# Substitutions in a minibinder against PTS glucose transporter subunit IIB

The target was subunit IIB of a PTS glucose transporter from Vibrionaceae, or possibly one domain of it. Bacterial PTS transporters phosphorylate sugars as they import them.

Target sequence: MLNRLRQFFHFLTKTNPNIEQEVDDVIAALGGLDNILQSGACATRLRMHLNDTGRVDSEALKQLGAFGVVRLDKQNVQVIFGLKANSYSQLIEQKLQQLK

The 69-residue starting minibinder: SSEEEAYRQQLKRELNLAYMIYLDIIELAEQDKEEDEDLKKAIEMFRSRLAEIRRELPEEYNEVVAANQ

Predicted complex (target, then binder):
Amino acid sequence: MLNRLRQFFHFLTKTNPNIEQEVDDVIAALGGLDNILQSGACATRLRMHLNDTGRVDSEALKQLGAFGVVRLDKQNVQVIFGLKANSYSQLIEQKLQQLK
Amino acid sequence: SSEEEAYRQQLKRELNLAYMIYLDIIELAEQDKEEDEDLKKAIEMFRSRLAEIRRELPEEYNEVVAANQ
Repeated sequence: MLNRLRQFFHFLTKTNPNIEQEVDDVIAALGGLDNILQSGACATRLRMHLNDTGRVDSEALKQLGAFGVVRLDKQNVQVIFGLKANSYSQLIEQKLQQLK
Repeated sequence: SSEEEAYRQQLKRELNLAYMIYLDIIELAEQDKEEDEDLKKAIEMFRSRLAEIRRELPEEYNEVVAANQ
């Protein structure tokens, strides 16, 4: 009876020990590191400022666990990732700083 | 007992996370000019799971909803 609820909570709160490897896949789905101008997050949402949101692969993001992907305009996309959003944003910013 | 209260608080934290994601999906859907069908499916999935939680854990559900108003 509670198995589906436990599976749902586990799904929402699961940490990924390979989050750094996973972030490379997220970056690729966002069109590559050269497409990313700035990353940010709030609670459950990854907020991306990109050169071109047309390069975003929404299906890849959903396979990586995104609950929703919305292109707000040609340079802004928001992705609902849950708790991982903040970790992804920090790791993406680290990679951007390494390019400078 | 303290163990039962700790378990109850963990359930409430998990439920609060689910509820926060749900509210965030709805807010983002209001901005989605393309009316993405996958976003609509995500809303329905979260509604269904939250309805199950409301039936199974009504006191915890109501406390989480109240805390997010």

The site on the target combined a hydrophobic helix bearing L5, F8, F9 and L12 with strands bearing F67, V70 and I80. Its polar residues included T44, R45 and K62. The binder faced this surface with two helices and the loop between them.

Every structure and binding effect described here was computed rather than measured. Each mutant was compared with the parent sequence, meaning the best design at that point.

## E to K at position 52

The mutant with E to K at position 52 was built from the starting design and predicted to bind about as strongly. In the second helix, the glutamate had grazed target L5, while the lysine lay against target M1. Binder A18 lost contact with target F8, and binder E56 with target L5. These shifts may have offset one another, and E52 stayed.

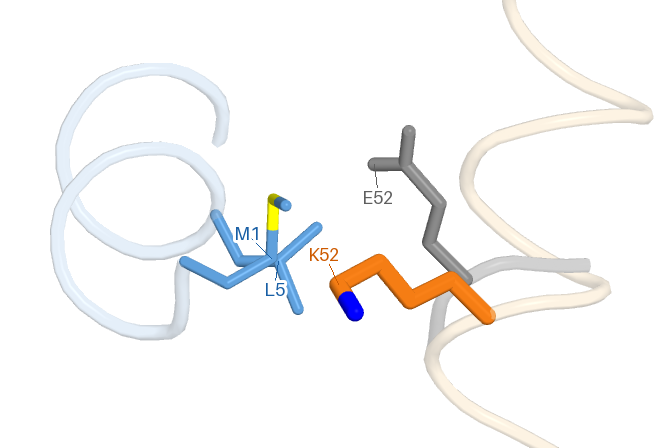
E to K at position 52 near target M1 and L5, with the old side chain gray, the new one orange and target residues blue. Throughout, dashed lines are the polar contacts of just the one model drawn; the text counts only contacts that most of the models share.

## I to T at position 21 and D to Q at position 24

Modelling I to T at position 21 with D to Q at position 24 suggested poorer binding. In the first helix, I21 had rested against target T44, F67 and G82, while D24 hydrogen-bonded to target T44 and formed a salt bridge with target R45. The mutant could not be placed reliably and was dropped. Less hydrophobic bulk, the missing charge or both could have been responsible.

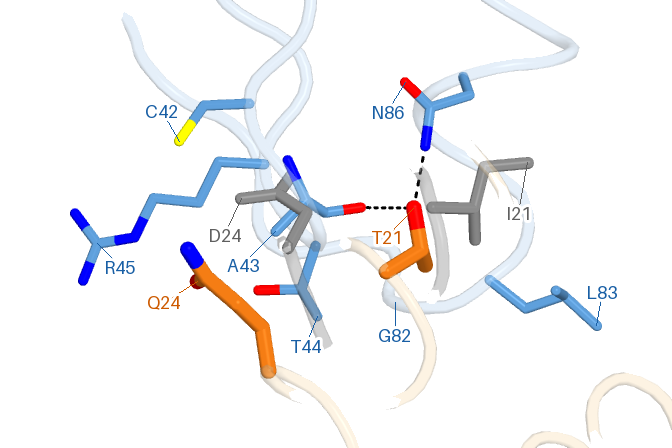
I to T at position 21 and D to Q at position 24, near target T44, R45 and G82.

## D to M at position 36

The mutant with D to M at position 36 was expected to bind about as well as the parent sequence. This loop position lost its salt bridge to target K62, but binder E35 took up the pairing, which may have compensated. D36 was retained.

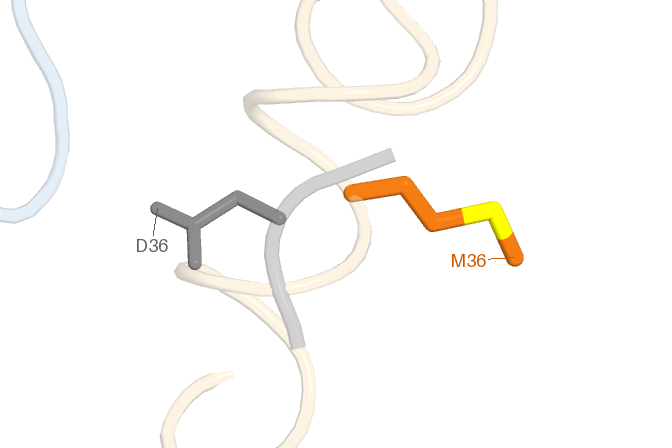
D to M at position 36, with the old binder overlaid on the new pose.

## L to M at position 28

Introduced into this binder, L to M at position 28 was a predicted improvement. The leucine, in the first helix, had touched target R45, V70, Q78 and I80. Methionine gave up Q78 but reached target G68 and V69, perhaps because its flexible, unbranched chain fitted the strand more closely. Binder Q31 also gained a hydrogen bond to target R45, while binder E27 lost its salt bridge there. This mutant became the parent sequence.

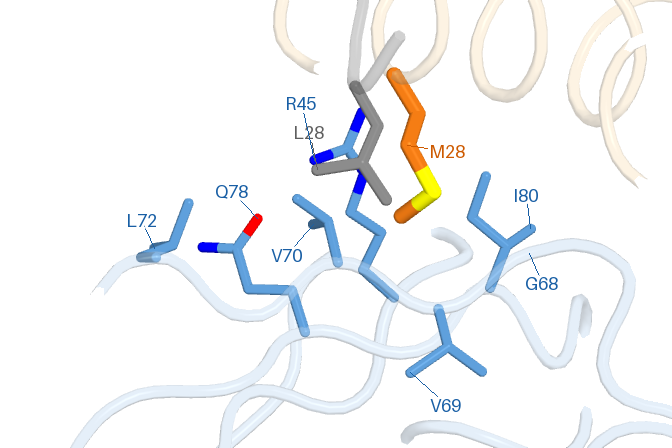
L to M at position 28, among target R45, G68, V69, V70 and I80.

## I to Q at position 25 and L to F at position 39

Built from the new parent sequence, the mutant with I to Q at position 25 and L to F at position 39 was predicted to be far weaker. Binder I25 had sat against target F67 and I80, and L39, in the second helix, had skimmed target F67 and G68. No dependable pose emerged. A polar amide may have suited this greasy patch poorly, or the ring may have crowded it. Neither substitution was kept.

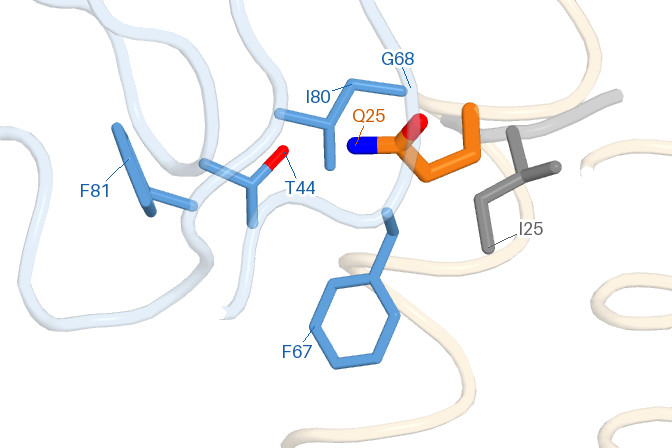
I to Q at position 25, overlaid on the earlier pose near target F67, G68 and I80.

## D to I at position 24 and D to G at position 32

Calculations on D to I at position 24 with D to G at position 32 pointed to much poorer binding, and the pair was discarded. The pose was uncertain, but isoleucine could not have reproduced the aspartate's side-chain bonds to target T44 and R45. Glycine may also have loosened the loop where binder D32 had met target V70.

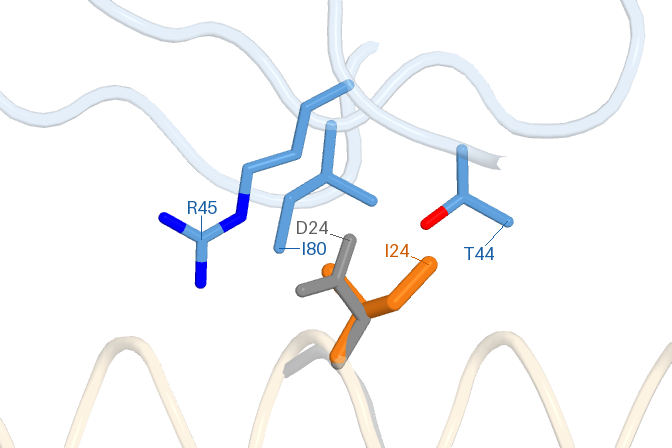
D to I at position 24, overlaid on the earlier pose near target T44, R45 and I80.

## A to M at position 42

The mutant with A to M at position 42 was expected to bind more strongly. From the second helix, alanine had scarcely reached target F67, whereas methionine settled against it. The longer side chain probably filled spare room beside the ring, and it was carried forward.

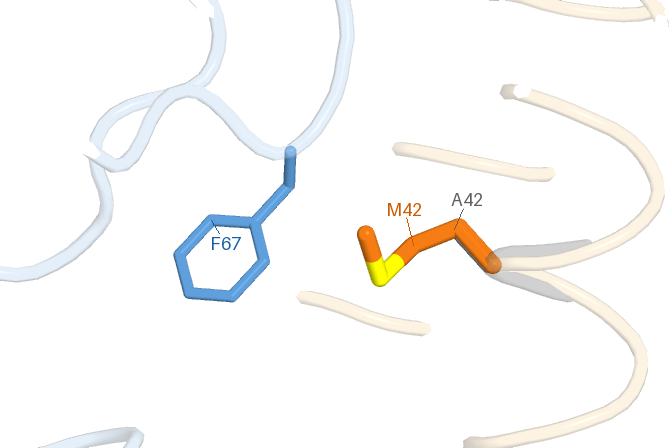
A to M at position 42, beside target F67.

## L to I at position 15

In the first helix, L to I at position 15 was computed to be roughly neutral. Isoleucine made fuller contact with target F9 than leucine had, but this brought no clear benefit, so L15 remained.

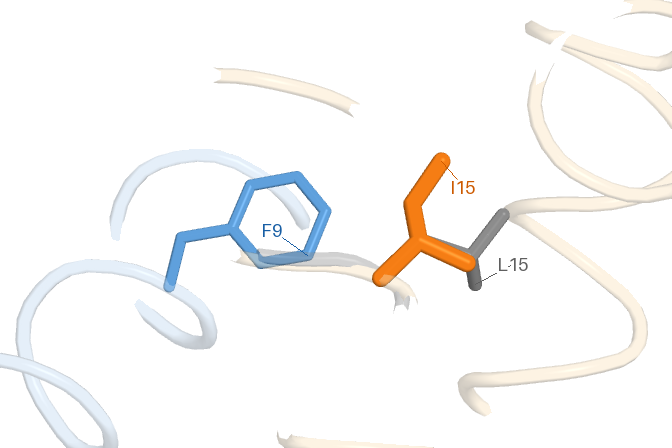
L to I at position 15, beside target F9.

## E to Q at position 14

The mutant with E to Q at position 14 was modelled as neither clearly stronger nor weaker. Both side chains leaned from the first helix onto target F9, suggesting that this contact did not need a charge. The parent sequence stood.

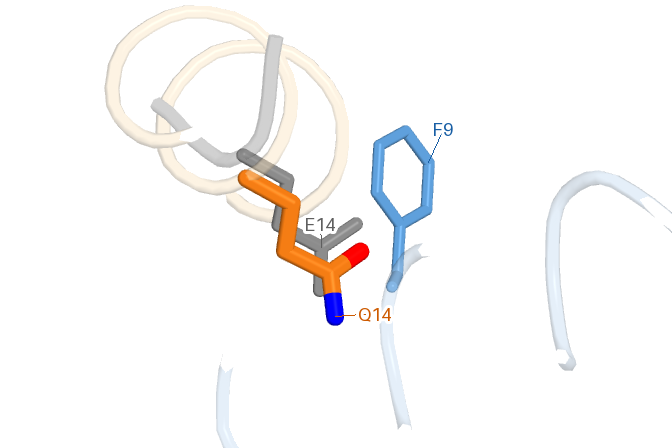
E to Q at position 14, beside target F9.

## M to L at position 20

Modelling M to L at position 20 suggested essentially unchanged binding. Either residue only brushed target T44 from the first helix. Binder D24 lost some packing against target R45 at no apparent cost, and M20 stayed.

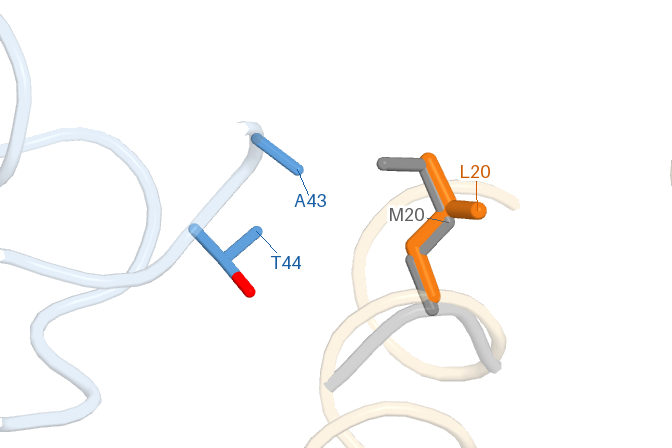
M to L at position 20, near target A43 and T44.

## I to L at position 25

The mutant with I to L at position 25 was predicted to bind more strongly and became the parent sequence. Both isomers contacted target F67 and I80. Binder M20 gained packing against target T44, while binder A18, D38 and I53 lost theirs against target F8, K62 and L5, respectively. These contacts did not readily explain the gain.

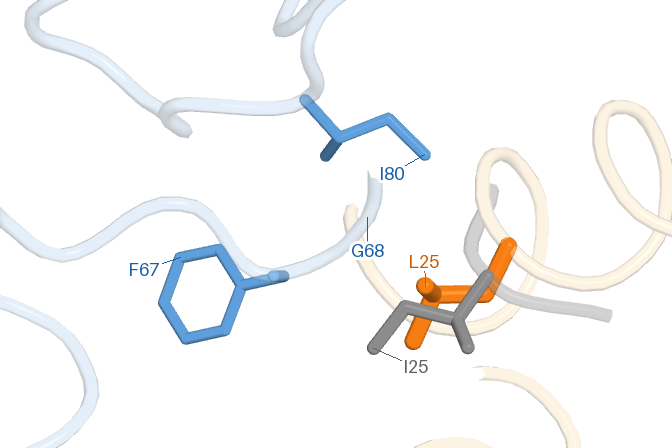
I to L at position 25, near target F67, G68 and I80.

## D to W at position 24

Introduced alone, D to W at position 24 was a large predicted setback. The aspartate had bonded to target T44 and R45 and nestled against target I80. With tryptophan there was no convincing pose, plausibly because a bulky, uncharged ring could neither fit nor pair with the arginine. D24 was kept.

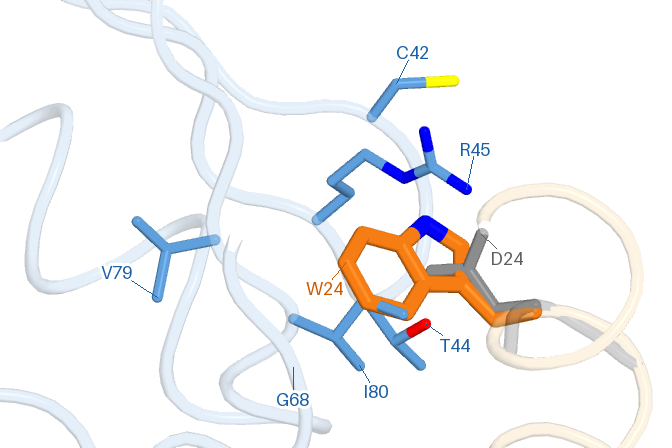
D to W at position 24, overlaid on the earlier pose near target T44, R45 and I80.

## Q to R at position 31

The mutant with Q to R at position 31 was computed to be a far weaker binder. Glutamine, at the end of the first helix, had hydrogen-bonded to target R45. Arginine bonded to target Q78 instead and put a positive charge beside R45, a likely source of repulsion. Binder E27 regained its salt bridge, but binder M28 lost contact with target R45, and binder D32 with target V70. The substitution was dropped.

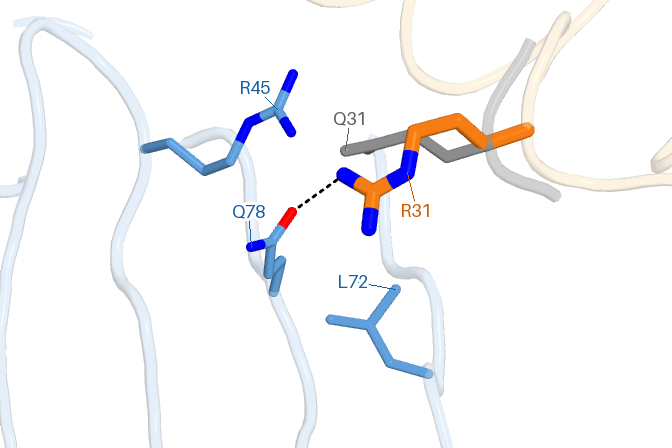
Q to R at position 31, near target R45, L72 and Q78.

## D to A at position 32 and E to D at position 56

Calculations on D to A at position 32 with E to D at position 56 suggested better binding. In the loop, alanine touched target V70 more lightly than aspartate had, and neighbouring binder K33 gained a hydrogen bond to the backbone of target L72. In the second helix, D56 met target M1, where E56 had lacked a steady partner.

Binder L11 and A18 also gained contact with target F9 and F8, respectively, though binder D24 lost packing against target R45. Both substitutions were carried forward, and their contributions could not be separated.

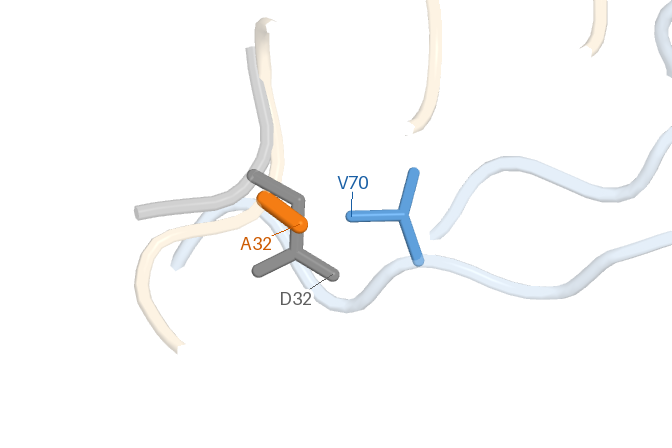
D to A at position 32, beside target V70.

## M to Y at position 28 and E to Y at position 52

The mutant with M to Y at position 28 and E to Y at position 52 was expected to bind far less strongly. Binder M28 had fitted against the target's strands, and binder E52 by now formed a salt bridge with target R4. With no trustworthy pose, crowding by a rigid ring and loss of that bridge both remained possible causes. The pair was set aside.

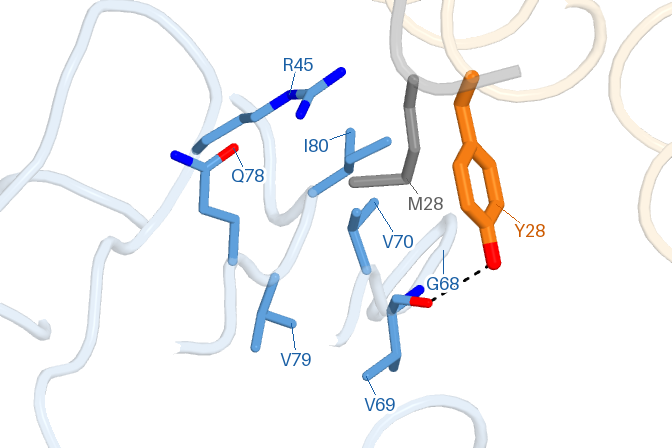
M to Y at position 28, among target R45, G68, V69, V70 and I80.

## M to R at position 28 and Q to M at position 31

Together, M to R at position 28 and Q to M at position 31 were a large predicted setback and were not adopted. The binder's placement was uncertain. Arginine would have brought positive charge to a largely hydrophobic patch beside target R45, and methionine could not have replaced the glutamine's hydrogen bond to that residue.

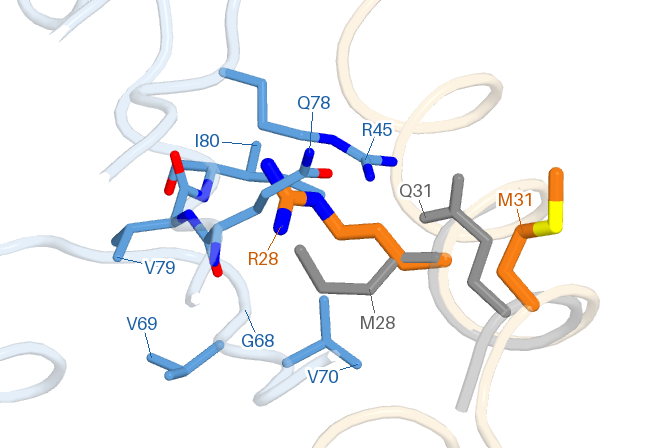
M to R at position 28 and Q to M at position 31, overlaid on the earlier pose near target R45, V70 and I80.

## The best design: L25, M28, A32, M42 and D56

The best design, predicted to bind far better than the start: SSEEEAYRQQLKRELNLAYMIYLDLIEMAEQAKEEDEDLKKMIEMFRSRLAEIRRDLPEEYNEVVAANQ

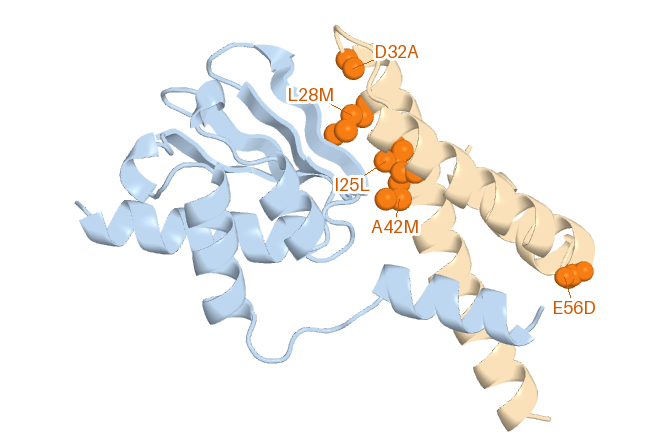
The whole final complex, with the target pale blue, the binder pale orange and side chains that differ from the start as orange spheres.

## What this target wants from a binder

The predictions favored flexible hydrophobic side chains against the target's strands. Binder L25, M28 and M42, together with I21, covered the patch around target F67, V70 and I80. Binder L17, M45, F46 and I53 covered the target's hydrophobic helix, though they were never varied.

Beside target T44 and R45, the models favored a small acid at binder position 24 and a neutral hydrogen-bonding partner at 31. Binder A32 and D56 were favored as a pair, while the single substitutions at 14, 15, 20, 36 and 52 made little difference.

The clearest things to avoid were a bulky, uncharged residue at binder position 24 and a positive charge at 31. Double mutants also argued, less directly, against polar residues at 21 and 25 and against tyrosine or arginine at 28.